# Substitutions in a nanobody against Cas1

The target was the bacterial CRISPR-associated endonuclease Cas1.

Target sequence: MTQLLNTMFVQTQGSYLRLDHDTVKIEVGGEHRLQVPLHHLSGLVVFGNVLLSPFLIHRFAADGRSIVWLTESGRFKGRLTPPTTGNVLLRRAQHAALDDVQTSLSIARNTVAGKI

Starting nanobody (numbered sequentially, not by an antibody scheme): QVQLQESGGGLVQPGSSLRLSCAASGFTFSNQYMHWVRQAPGKGPEWVSSISGNGSKTNYATSVKGRFSISRDNPSKTLYLQMNSLRPEDSAVYYCARGRDADIIFIFYGLGYRGQGTQVTVSS

Folding the sequences together gives this model.
């Protein structure tokens, strides 16, 4: 059975997404709309005029989380490619985290919390 | 509490039509954008279509525009996707998802924001 990964889609034009501790904070017209813990997300898809802070982009790159930029109508524009290889960096972190009992428990707790 | 239940998928031949349904409960259906998202094996999620709370605004991915039609029936709290001229590349699990508010922002994660999905397979 194929399961959909936890992905946030942002279509509201004029949205600004930034990193706030371990969360993605979303503002539209200077007003707070949503704040989502990073451990809930494997990816982000943004359409058209959606601004991402450099800190947010860098954090997604470091974590190997995906970002896809599309036009407002959904035509592909670009995607995040980490500095070396994003899949390799993510896999190294995943292997290290699974070998560390404390880190594995942290990952499991974050995954459970994301299923609210 | 919040529940979304997709149905209407199946195995069909290219060129066929299917109508997907999504029954919603546990939230105020009529004031939220609703969305269809699909995911094929080994691929990331792909946005398909969105519709405003009152149904007056619709949007489609370029890959389905002209072939798919999104609609809703607010009294019955049901979202629909009419899929015509189906192609093998339309094969995927289709999910309905509710928006966060009246704007076209949606979060597609965890229970409460999407259903379990319905499989559409288009093959000869």
């Amino acid at each position: 059975m194929t399961q959909l990964l936890n992905t946030m889609f942002v279509q509201t034009q004029g949205s600004y997404l930034r990193l706030d501790h371990d969360t993605v904070k979303i503002e539209v017209g200077g007003e707070h709309r949503l704040q989502v813990p990073l451990h809930h997300l494997s990816g982000l898809v943004v359409f058209g005029n959606v601004l991402l802070s450099p800190f947010l982009i860098h954090r997604f790159a470091a974590d190997g989380r995906s970002i896809v930029w599309l036009t407002e109508s959904g035509r592909f524009k670009g995607r995040l490619t980490p500095p070396t290889t994003g899949n390799v960096l993510l896999r190294r972190a995943q292997h290290a985290a699974l070998d560390d009992v404390q880190t594995s428990l942290s990952i499991a707790r974050n995954t459970v919390a994301g299923k609210i | 509490q919040v529940q979304l239940q997709e149905s209407g998928g199946g195995l069909v031949q290219p060129g066929s039509s299917l109508r997907l349904s999504c029954a919603a409960s546990g939230f105020t259906f009529s004031n939220q954008y609703m969305h269809w998202v699909r995911q094929a094996p080994g691929k990331g999620p792909e946005w398909v279509s969105s519709i405003s709370g009152n149904g007056s605004k619709t949007n489609y991915a370029t890959s389905v525009k002209g072939r798919f039609s999104i609609s809703r029936d607010n009294p019955s709290k049901t979202l629909y996707l009419q899929m015509n001229s189906l192609r093998p590349e339309d094969s995927a699990v289709y999910y309905c998802a509710r928006g966060r508010d009246a704007d076209i922002i949606f979060i597609f994660y965890g229970l409460g924001y999407r259903g379990q999905g319905t499989q559409v397979t288009v093959s000869s």

All structures and binding changes described here were predicted by computation, and none was measured.

1. The substitution I104Q fell in the binder's CDR3, where isoleucine had rested against target Q11 and shared a backbone hydrogen bond with it. Introduced into the binder, I104Q improved the predicted affinity. The pose shifted, and the glutamine kept both contacts while adding a side-chain hydrogen bond to target Q11 and a backbone one to target T12. An amide probably suited this polar spot better than a hydrocarbon. This candidate became the incumbent.

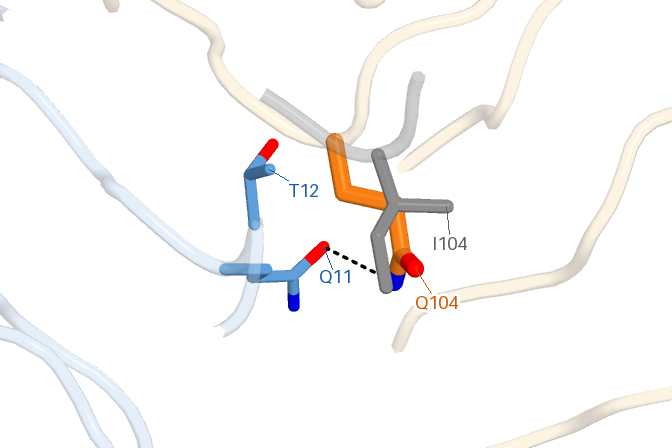
I104Q beside target Q11 and T12, with the old side chain gray, the new one orange and target residues blue. Only one of the repeated predictions is pictured each time, with dashes for its possible hydrogen bonds; the text follows the consensus of the predictions, so the two can differ.

2. H35T in CDR1 was paired with F106Y in CDR3. H35 had only grazed target Q11, whereas F106 had lain against target F9, their backbones hydrogen-bonded. The variant was predicted to bind the target far worse, and it was dropped. No reliable pose emerged. A hydroxyl may have been unwelcome in a nonpolar contact, but its effect could not be separated from that of H35T.

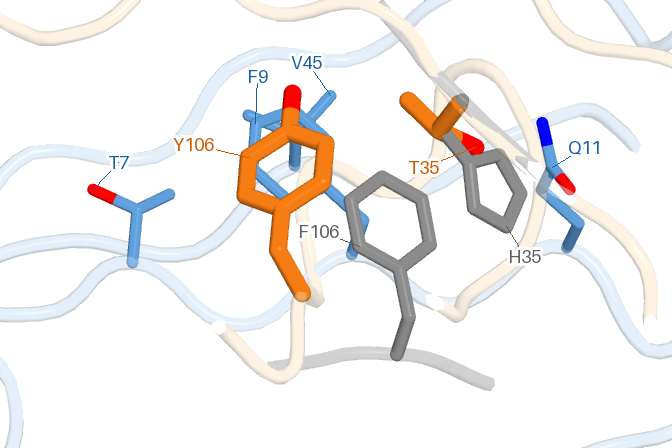
F106Y and H35T laid onto the incumbent's pose, near target T7, F9, Q11 and V45.

3. H35Q came with F108S. H35 had sat at the edge of target Q11, while F108 had paired its backbone with target T7 and leaned on target F9. With both on the binder, modelled affinity decreased sharply relative to the incumbent, which stayed. The candidate could not be placed with confidence. Losing an aromatic ring beside target F9 was a plausible cause, though H35Q may have contributed.

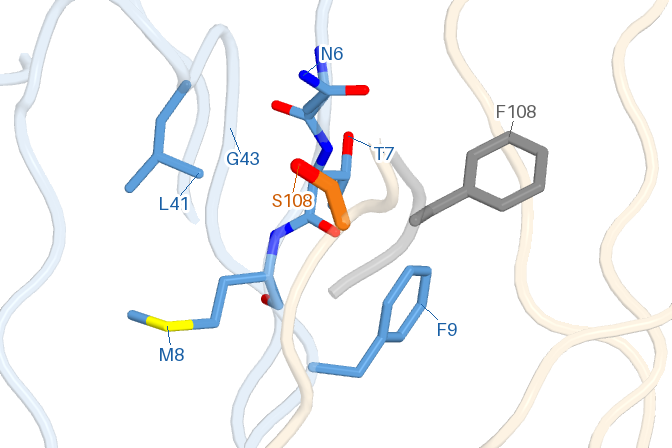
F108S laid onto the incumbent's pose, near target N6, T7, M8 and F9.

4. F106V and G110Y changed a ring that had pressed on target F9 and a CDR3 glycine that had brushed target N6. Under this pair, the computed affinity moved downward, and neither was kept. There was no dependable structure to inspect. Valine may have covered target F9 less well than phenylalanine, but the share due to G110Y was unknown.

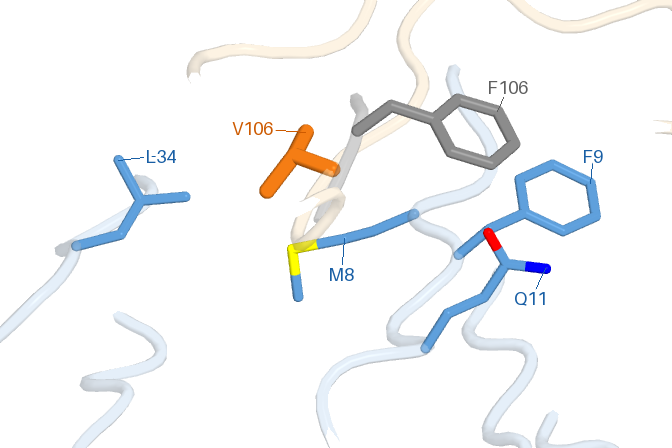
F106V with target M8, F9, Q11 and L34.

5. Q104H and F108K replaced the glutamine bonded to target Q11 and T12 and the phenylalanine lying along target T7 and F9. The predicted interaction lost much of its strength against the incumbent, which was retained. The binding geometry was uncertain. A charge beside target F9 could have been costly, as could exchanging the flexible amide for a ring.

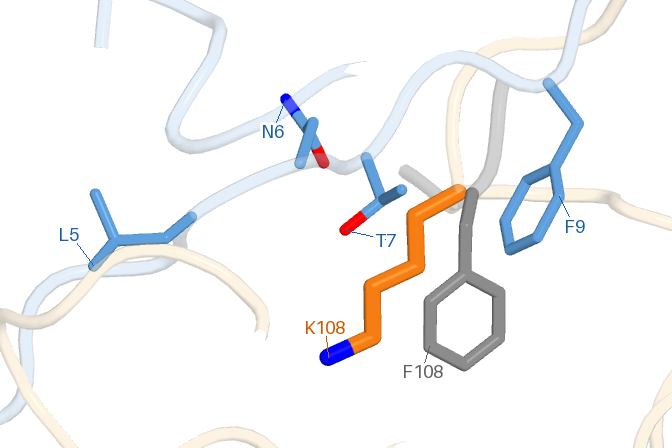
F108K with target L5, N6, T7 and F9.

6. I105T was combined with G110V, both in CDR3. I105 had nestled against target V10, T12 and I26, and G110 had lightly met target N6. The pair was likely a setback for binding and was set aside. No trustworthy pose was obtained. Threonine would have brought a hydroxyl to a largely hydrophobic patch, although the valine could also have been responsible.

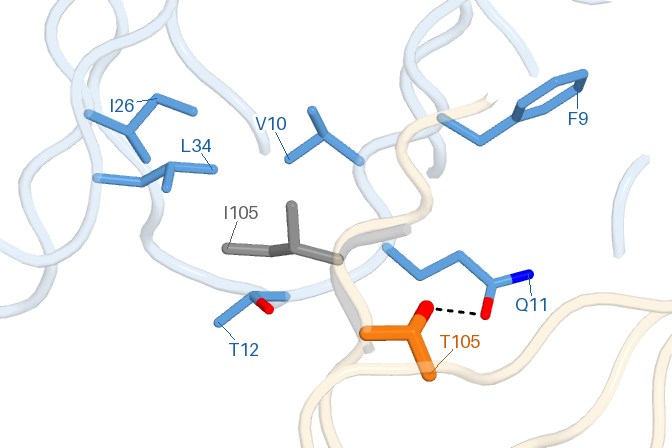
I105T among target V10, T12, I26 and L34.

7. N59T altered a CDR2 residue in marginal contact with target E72. Introduced into the binder, it left the predicted affinity about the same and was not adopted. Threonine skimmed target Q11, E72 and S73, suggesting a peripheral position. Binder Q104 lost its side-chain hydrogen bond to target Q11 at no evident net cost.

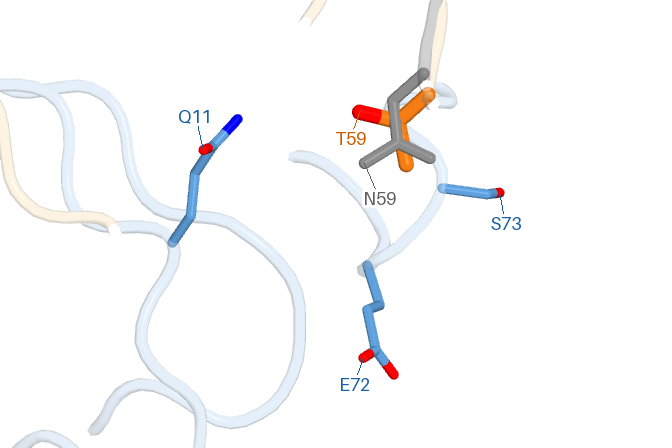
N59T with target Q11, E72 and S73.

8. H35T was tried with I105M. The histidine had scarcely reached target Q11, and the isoleucine had fitted against target V10, T12 and I26. This variant was expected to bind far worse, so the incumbent stood. Its pose was unresolved. All three candidates altering H35 had fared very badly, hinting that it supported the binding loops, but each had also changed a CDR3 contact.

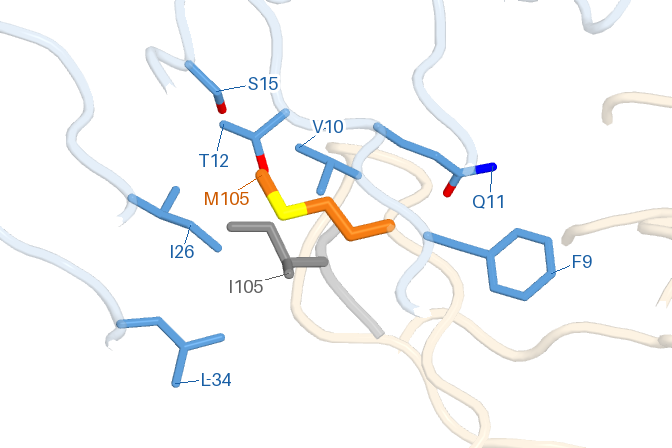
I105M laid onto the incumbent's pose, near target V10, T12, I26 and L34.

9. D103K and G110H changed a CDR3 aspartate that had formed a salt bridge with target R33 and the glycine bordering target N6. With both on the binder, computed affinity roughly matched the incumbent's, and neither was carried forward. In a shifted pose, K103 sat near the like-charged target R33, H110 found no steady partner, and binder Q104 lost its side-chain bond to target Q11. The contacts did not explain this tolerance, which suggested that the salt bridge contributed little or that its loss was offset.

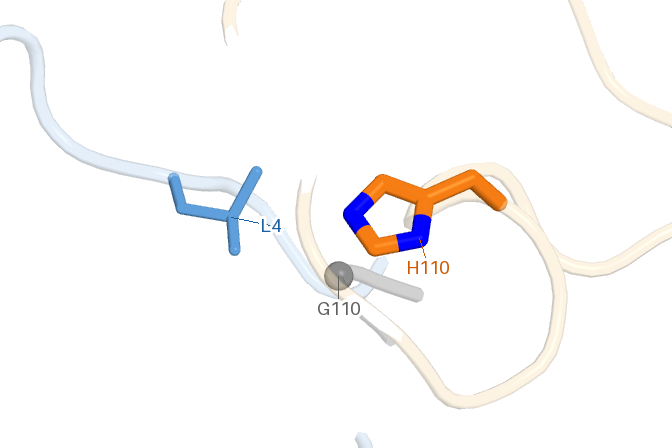
G110H near target L4, with the incumbent laid onto the new pose.

10. Y33Q replaced a CDR1 tyrosine that had made no lasting contact with the target. Under Y33Q, the predicted affinity moved downward, so tyrosine stayed. The complex could not be modelled confidently, and contacts offered no explanation. The ring may have helped to hold the binder's own loops in shape.

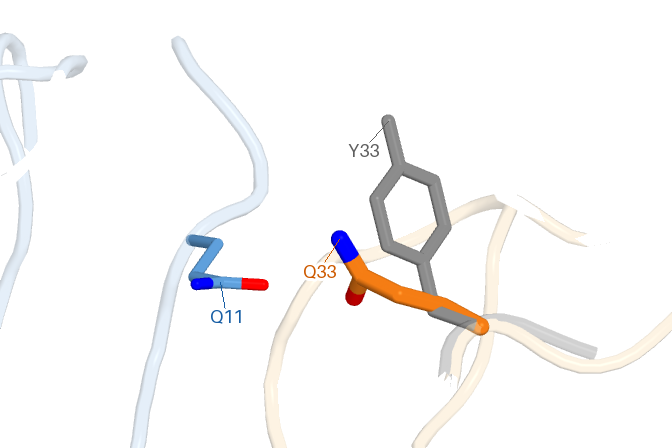
Y33Q laid onto the incumbent's pose, with target Q11.

11. G110E and Y113T lay late in CDR3, where G110 had grazed target N6 and Y113 had lacked a steady target partner. The modelled interaction gained strength over the incumbent. The pose shifted, with E110 resting on target L5 and making a backbone hydrogen bond to target N6, while T113 remained unengaged. The new contacts were a plausible source of the gain, though neither substitution was tested alone. Both entered the incumbent.

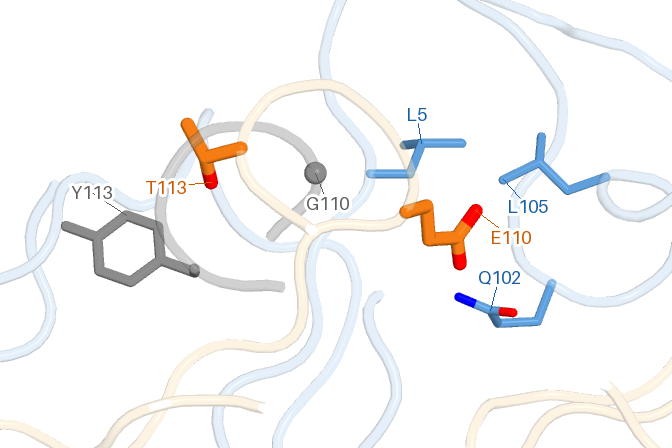
G110E and Y113T with target L5, Q102 and L105, the previous incumbent laid onto the new pose.

12. Y109G removed a CDR3 ring that had lain against target N6. It was likely a large improvement in binding, and it was carried forward. Glycine made only glancing contact with target L5 and N6 as the pose shifted again, so its own contacts did not account for the gain. Less bulk or greater backbone freedom may have let the neighbouring residues settle along the target.

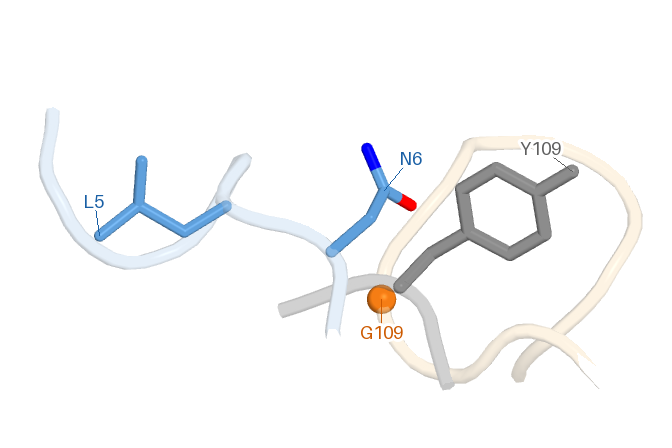
Y109G with target L5 and N6, the previous incumbent laid onto the new pose.

13. Q104I restored the starting residue where glutamine had hydrogen-bonded to target Q11 and T12. Introduced into this binder, it severely compromised the predicted affinity, and Q104 was kept. Isoleucine preserved the packing and backbone bonds but lacked the side-chain bond to target Q11. This supported a preference for the polar amide, although candidates 7 and 9 had lost that bond without penalty, so it was probably not the whole explanation.

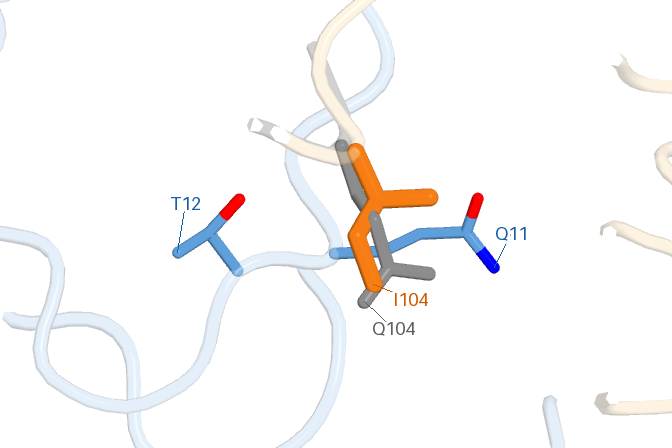
Q104I with target Q11 and T12, the incumbent laid onto the new pose.

14. S50Q lengthened a CDR2 residue that had hydrogen-bonded to target Q11. The variant was predicted to bind the target worse and was discarded. Glutamine still bonded to target Q11, but the pose moved. The site probably had room for a short polar group and accepted a longer one only by rearranging.

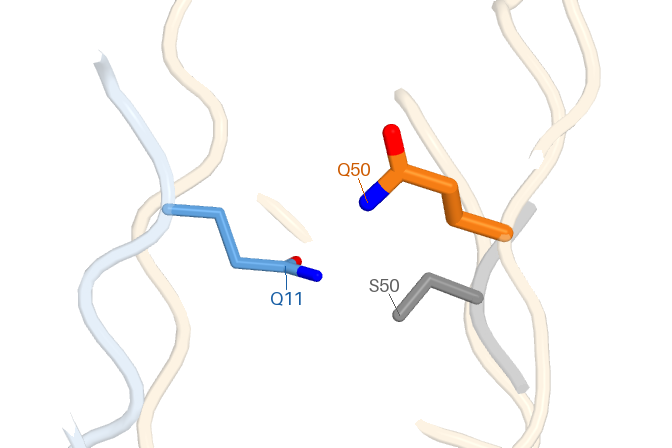
S50Q beside target Q11.

15. S50F and I105G replaced the serine bonded to target Q11 and the isoleucine that by then sat against target M8, V10 and I26. With both on the binder, expected affinity decreased greatly relative to the incumbent, which remained. F50 leaned on target Q11 without a hydrogen bond, and G105 merely skimmed target F9 through T12. In the altered pose, target Q11 gained a bond to binder H35 but lost its backbone pairing with binder Q104. Crowding at position 50 and an uncovered hydrophobic patch could both have mattered.

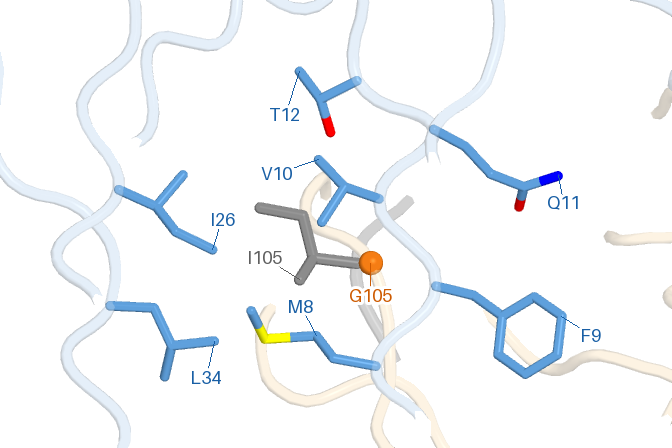
I105G among target M8, F9, V10, Q11, T12 and I26.

16. I107S came with G109W in CDR3. I107 had fitted against target N6, M8 and V36, while G109 had just reached target L5 and N6. The computed interaction lost a great deal of strength against the incumbent, and the pair was dropped. The pose shifted, leaving S107 in faint contact with target T7 and M8, and W109 against target N6. Lost hydrophobic packing was one likely cause, and renewed bulk at 109, in line with candidate 12, was another.

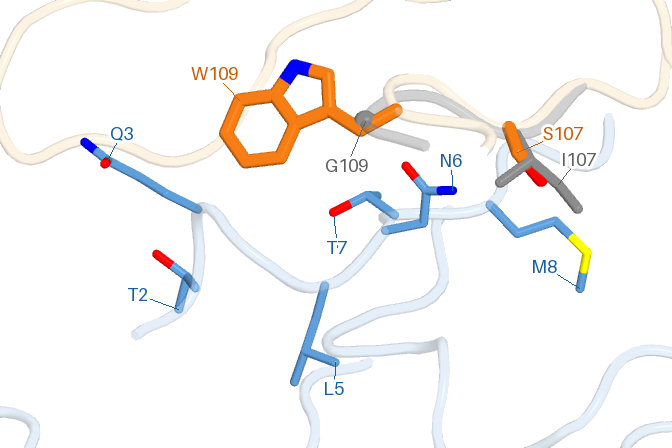
G109W and I107S with target L5, N6, T7 and M8, the incumbent laid onto the new pose.

17. E110D and L111S changed adjacent CDR3 residues. E110 had rested on target N6 and made backbone and side-chain hydrogen bonds to it, whereas L111 had held no steady target contact. The pair was likely an improvement in binding and joined the incumbent. D110 kept both bonds without the packing, and S111 remained unengaged, so no new contact explained the gain. A shorter acid may have been easier to hold in place, or serine may have suited the loop better.

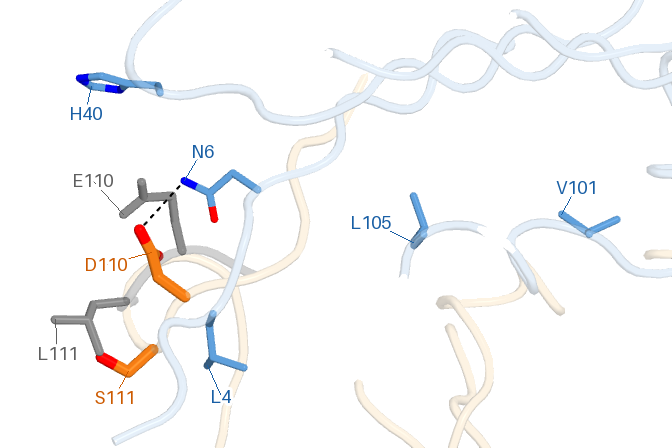
E110D and L111S with target L4, N6, H40, V101 and L105.

18. R100L and D101L removed two charges early in CDR3. R100 had lain against target L34, and D101 had lacked a consistent target partner. Under these substitutions, the predicted affinity hardly moved, and the incumbent was unchanged. L100 still met target L34, L101 found no partner, and binder D110 gained a backbone pairing with target L5. Arginine had probably contributed through its hydrocarbon stem, which leucine could replace.

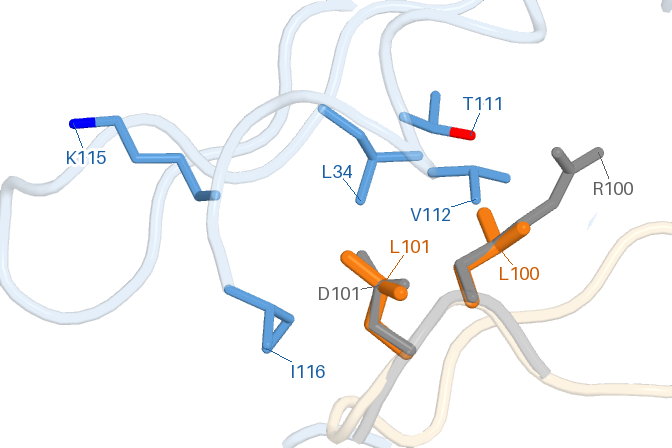
R100L and D101L with target L34, T111, V112, K115 and I116, the incumbent laid onto the new pose.

The best design overall was candidate 17, which carried I104Q, Y109G, G110D, L111S and Y113T and was predicted to bind far better than the starting nanobody, with a confidently modelled interface.

Final sequence: QVQLQESGGGLVQPGSSLRLSCAASGFTFSNQYMHWVRQAPGKGPEWVSSISGNGSKTNYATSVKGRFSISRDNPSKTLYLQMNSLRPEDSAVYYCARGRDADQIFIFGDSGTRGQGTQVTVSS

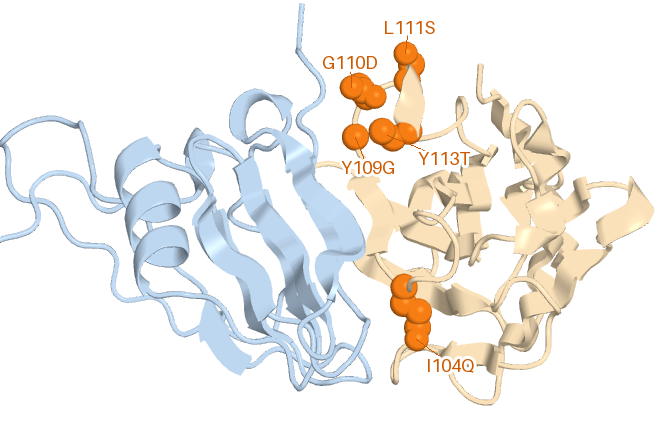
The whole final complex, with the target pale blue, the binder pale orange and side chains that differ from the start as orange spheres.

The predictions favored a CDR3 that ran along the target strand from T7 to V10 and its adjoining loop, with binder Q104, F106 and F108 pairing backbones with target Q11, F9 and T7. The best designs kept F106 and F108 against target F9, helped by framework P45 and W47, and kept I105 and I107 on the hydrophobic surface of target M8, V10, I26 and V36. Around this core they favored polar binder residues: glutamine at 104 and a small serine at 50 for target Q11, and an acid at 110 for target N6, preceded by glycine at 109. Framework T62 also hydrogen-bonded to target S73, though it was never varied.

The predictions argued against bulk at binder positions 50 and 109, isoleucine at 104 and glutamine at 33. Every candidate that replaced binder H35, or made any of residues 105 to 108 smaller or more polar, also lost ground, although those substitutions were only tested in pairs. Binder positions 59, 100, 101 and 103 tolerated the changes tried.